# Fitting a minibinder to a Capnocytophaga virulence protein

A binding site that mixes oily and charged groups poses two problems at once. Its exposed aromatic and aliphatic side chains need nonpolar partners, while nearby acids, bases and backbone groups must keep their water or find hydrogen bonds to replace it. Here such a site spans helix and strand on a virulence protein from Capnocytophaga, and the binder is a helical protein of 88 residues. All structures and outcomes below are computed predictions, not laboratory measurements.

Target sequence: MFAVSFDFSISDLKEYYGDPYHKAYFDMRNIMVKYGFVWIQGSTYVTRNEDMSVLFDLFKELSQTEWVSKSIRDIRAFEMKNWSNFTRQVRNE

Starting binder: SQIKRIKKNIKFYKKEAKEALKGLSKEEKKEVKKEAEGAEENRNYYLQKLAAWMVLGDRAGFSDKEKATIALAMVFFLEEQLAEVLSQ

Each trial mutates the best design so far and is compared with it.

## Trial 1: A51Y

Binder A51, on helix 3, rests against target F59. With A51Y, predicted affinity is much lower, and no reliable bound arrangement emerges. There is probably too little room here for a tyrosine ring.

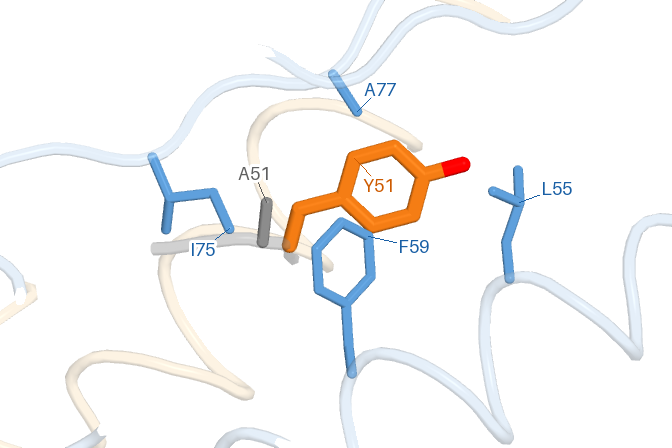
A51Y beside target L55, F59, I75 and A77, with the old side chain gray, the new one orange and target residues blue. Here and below, any dashes link polar atoms that lie close in one sampled model; only those that persist from model to model count as bonds in the text.

## Trial 2: Y13L

Y13L replaces a helix 1 tyrosine that leans on target F56. The mutation is predicted to strengthen binding and is kept. Leucine still meets F56, while binder Q48 gains a backbone hydrogen bond to target A77. The smaller side chain may let the helices settle differently, though the contacts give no clear cause.

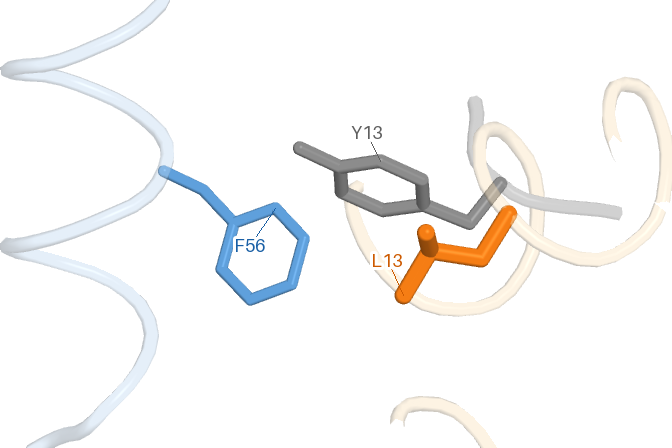
Y13L beside target F56.

## Trial 3: L47I

Binder L47, on helix 3, touches target F2, M52, F78 and E79. Predicted affinity is higher with L47I, which is carried forward. Isoleucine contacts only target M52 and A77. Branching close to the backbone, it may fit this spot more snugly despite its shorter reach.

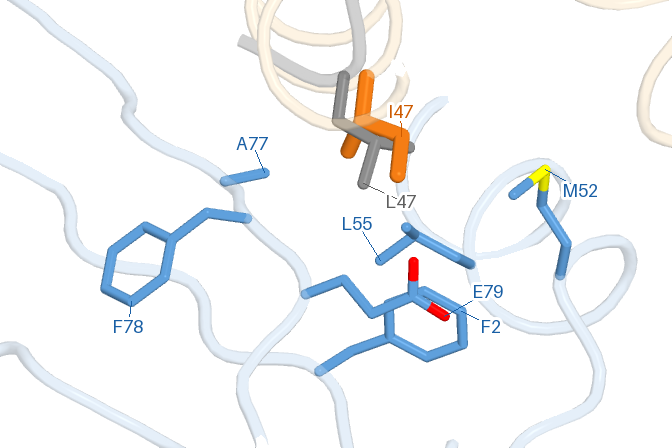
L47I with target F2, M52, A77 and F78.

## Trial 4: Q2H/N44K/A51L/R59T

In the binder, Q2 hydrogen-bonds to target D51, N44 meets target F78 and E79, A51 touches target F59, and loop residue R59 hydrogen-bonds to the backbone of target S69 and I72. Together, the mutations are predicted to weaken binding greatly.

H2 keeps its hydrogen bond, K44 forms salt bridges with target E50 and E79, and L51 reaches more nonpolar residues, but T59 loses touch with the target. Crowding at position 51 or the missing arginine could outweigh the gains.

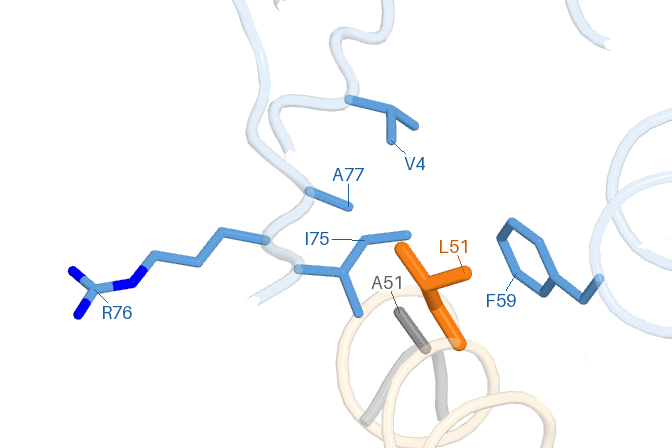
A51L among target V4, F59, I75 and A77.

## Trial 5: L13F/Q48L/L56K/R59S

Binder L13 touches target F56, Q48 hydrogen-bonds to the backbone of target I75 and A77, L56 grazes target I72 and R73, and R59 engages the target backbone. This set lowers predicted affinity.

F13 stays on F56 and K56 bonds to the backbone of R73, but neither L48 nor S59 preserves the old hydrogen bonds. Leaving those backbone groups without partners is one plausible cost.

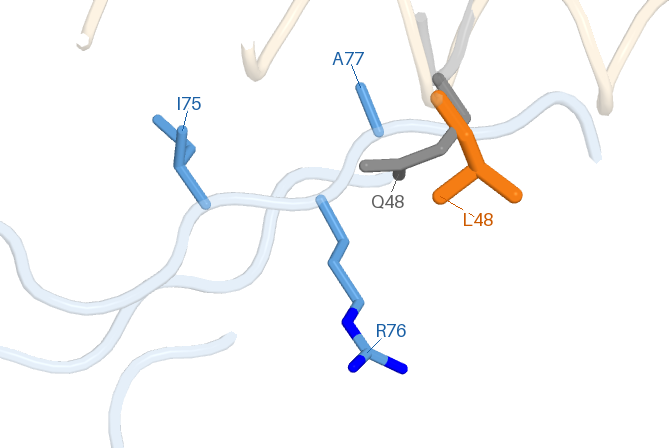
Q48L beside target I75, R76 and A77.

## Trial 6: N9S

On helix 1, binder N9 touches target F56 and hydrogen-bonds to target D57 and the S53 backbone. N9S leaves predicted affinity about the same and is not adopted. Serine retains only the F56 contact, so those bonds may be worth little more than bonds to water.

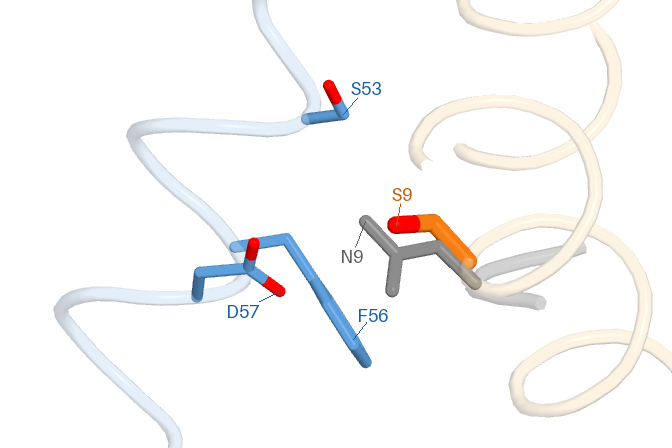
N9S with target S53, F56 and D57.

## Trial 7: K33E

K33E reverses a charge on binder helix 2, at a residue with no lasting hold on the target. Predicted affinity is essentially unchanged, and lysine stays. Glutamate also remains clear of the interface, which likely explains the indifference.

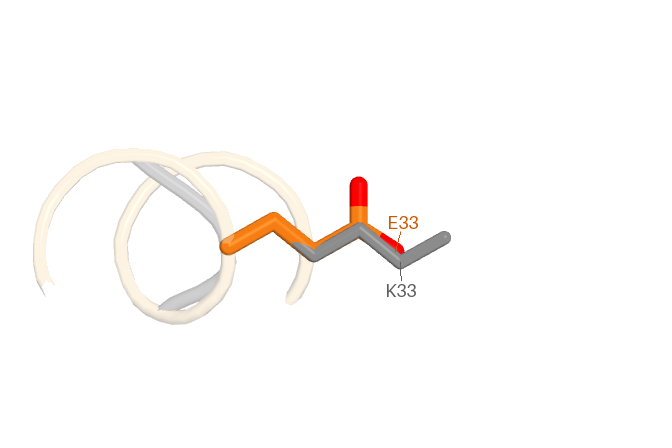
K33E, with no target residue near enough to draw.

## Trial 8: N9R/A52F/V55I/Q81R

Binder N9 bonds to target S53 and D57, A52 brushes target I75, V55 nestles among target F59, L62, I72 and I75, and Q81 bonds to target D51 and M52. Predicted affinity falls sharply with these mutations, and the binder cannot be placed with confidence. Every replacement is larger, so crowding is likely, though its source is not isolated.

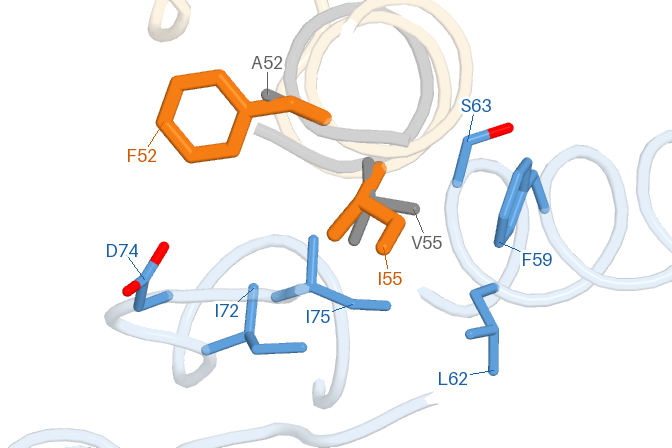
V55I and A52F, laid onto the earlier design's pose, near target F59, L62, I72 and I75.

## Trial 9: Q2E/R43K/L50I/A83K

Binder Q2 bonds to target D51, R43 pairs with target E79, L50 touches target F59, and A83 lies off the interface. The combination is predicted to weaken binding.

K43 preserves the salt bridge and K83 stays clear of the target. However, E2 puts a negative charge beside D51, and I50 contacts target F56 instead of F59. Either repulsion or altered packing could be responsible.

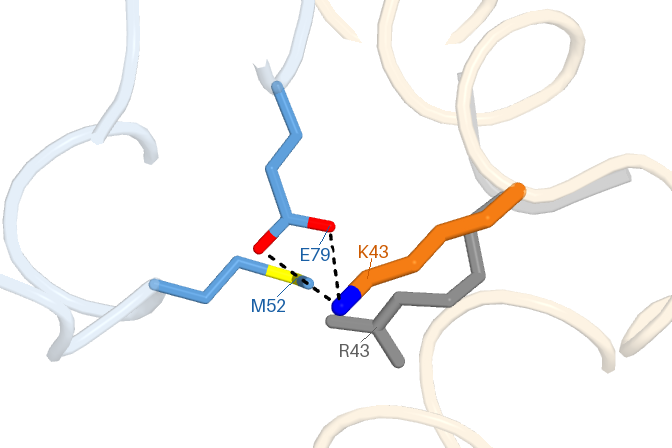
R43K with target M52 and E79.

## Trial 10: F12E/M54I/M74T/Q81K

Binder F12 touches target F56, and M54 spans target F56, F59 and K60. On helix 4, M74 touches target M52, while Q81 bonds to target D51 and the M52 backbone. Predicted affinity is higher, and all four mutations are kept.

E12 forms a salt bridge with K60 while still touching F56, and I54 retains methionine's partners. T74 only skims M52, and K81 lies against D51 without the former hydrogen bonds. The new charge pair is an appealing explanation, but no mutation here is tested alone.

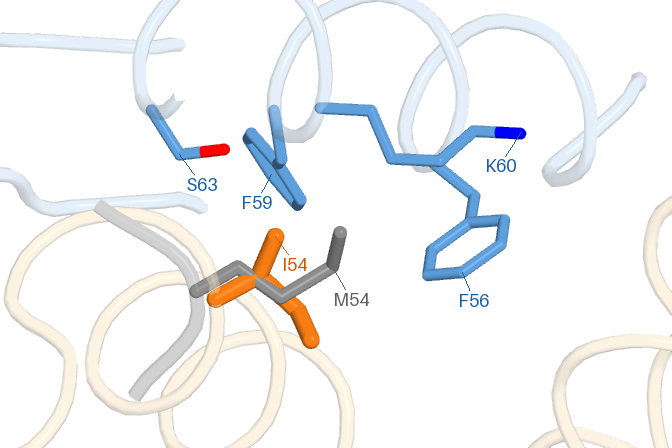
M54I with target F56, F59, K60 and S63.

## Trial 11: I47M

Binder I47 sits against target M52 and A77. Introducing I47M is predicted to weaken binding. Methionine keeps both partners and adds target F2, L55 and F78. As with the original leucine, wider contact accompanies a poorer prediction, suggesting that compact shape matters more here than reach.

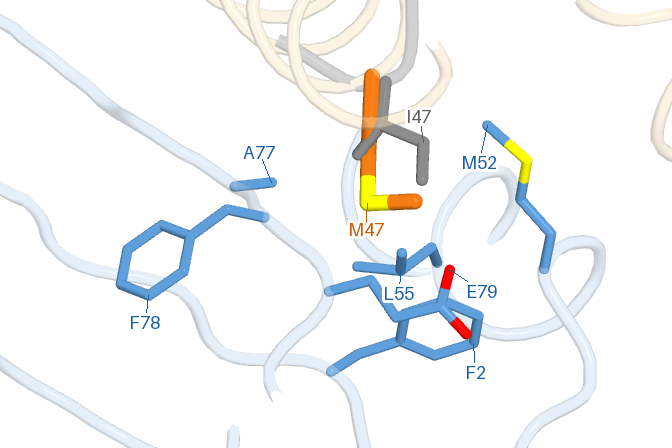
I47M with target F2, M52, L55, A77 and F78.

## Trial 12: I6L/N9Q/E12Y/L13Y

Along binder helix 1, I6 touches target D51, N9 bonds to target S53, D57 and K60, E12 pairs with K60, and L13 meets target F56. The variant's predicted affinity is lower.

L6 leaves D51, Q9 loses the K60 bond, Y12 trades the salt bridge for a hydrogen bond, and Y13 makes only glancing contact with F56. A looser hold around F56 and K60 may be the cause.

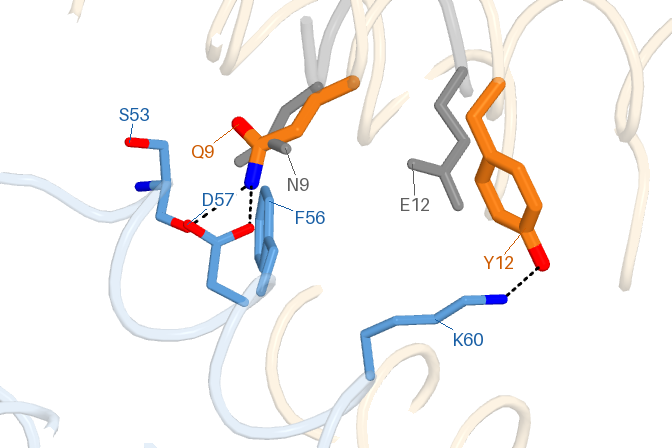
N9Q and E12Y near target S53, F56, D57 and K60.

## Trial 13: N9Q/R43F/A51Y/V55L

Binder N9 bonds to the target helix and R43 pairs with target E79, while A51 and V55 both touch target F59. These mutations are predicted to weaken binding severely, leaving no dependable model of the complex. A51Y, which did the same alone in the starting design, may be enough to explain this.

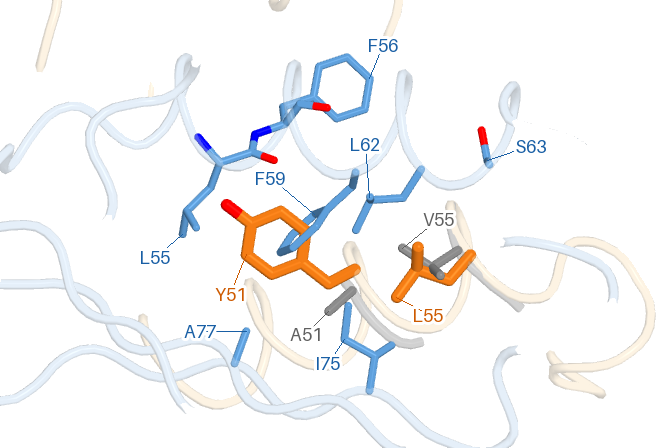
V55L and A51Y, laid onto the earlier design's pose, near target F59, L62 and I75.

## Trial 14: L50V

Binder L50, on helix 3, bridges the rings of target F56 and F59. Predicted affinity is far lower with L50V. Valine touches only F56, as isoleucine did earlier. Leucine, branching farther from the backbone, appears better shaped to reach F59.

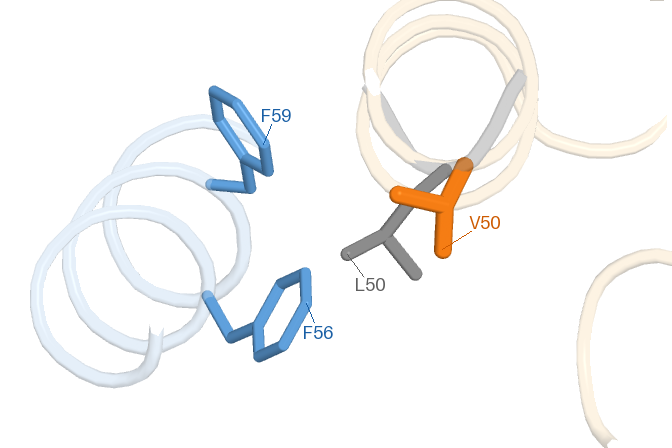
L50V beside target F56 and F59.

## Trial 15: V55L

Binder V55 occupies the nonpolar patch formed by target F59, L62, I72 and I75. V55L brings a large drop in predicted affinity, and the binder's placement becomes uncertain. Leucine is equally oily, so its extra carbon and different branching probably overfill the space.

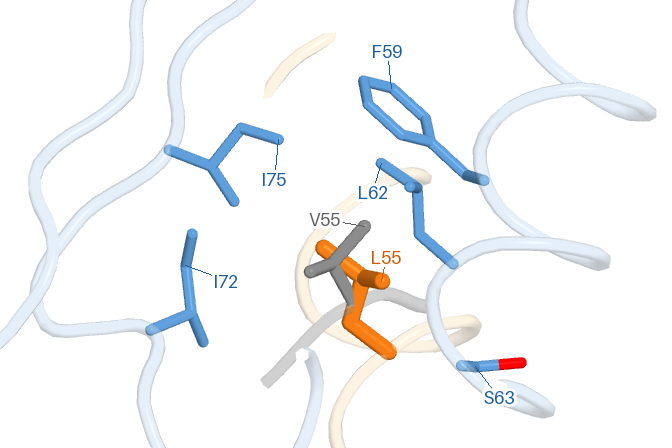
V55L among target F59, L62, I72 and I75.

## Trial 16: F77W

Binder F77, on helix 4, lies against target M52. F77W makes no appreciable difference to predicted affinity and is not retained. Tryptophan touches the same methionine, suggesting room for a larger ring but nothing more for it to grip.

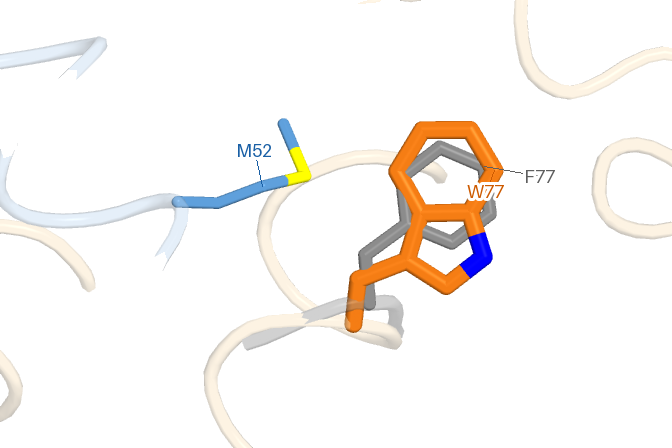
F77W beside target M52.

## The resulting design

The best design overall comes from trial 10 and carries F12E/Y13L/L47I/M54I/M74T/Q81K. Its predicted affinity is much higher than that of the starting binder, and its interface is modelled with confidence.

Final binder: SQIKRIKKNIKELKKEAKEALKGLSKEEKKEVKKEAEGAEENRNYYIQKLAAWIVLGDRAGFSDKEKATIALATVFFLEEKLAEVLSQ

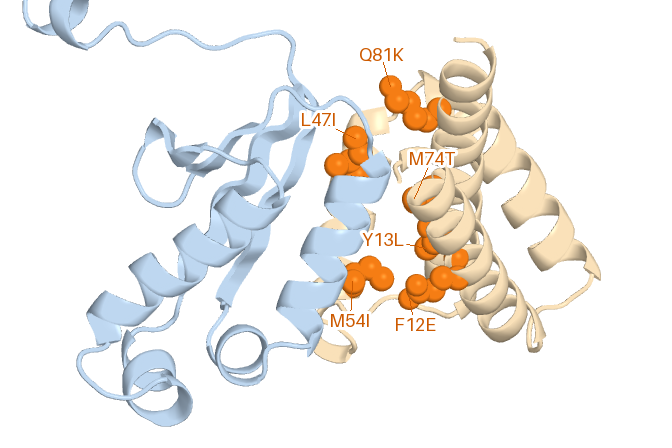
The final complex, with the target pale blue, the binder pale orange and side chains that differ from the start as orange spheres.

## What the target asks of a binder

The predictions favor closely fitted nonpolar side chains on binder helix 3: isoleucine at 47 against target M52 and A77, leucine at 50 across target F56 and F59, alanine at 51 against F59, and valine at 55 in the adjoining patch. On helix 1, leucine is preferred to tyrosine at 13.

Around this core, the favored design pairs binder E12 with target K60 and binder R43 with target E79, while binder Q48 and R59 hydrogen-bond to the target backbone. Evidence for these polar roles comes only from combined mutations. Binder positions 9, 33 and 77 tolerate the single substitutions tried.

The predictions argue most clearly against enlarging binder positions 51 and 55 or shortening 50, and more tentatively against placing an acid beside target D51. On this surface, they favor the right shape over a greater number of contacts.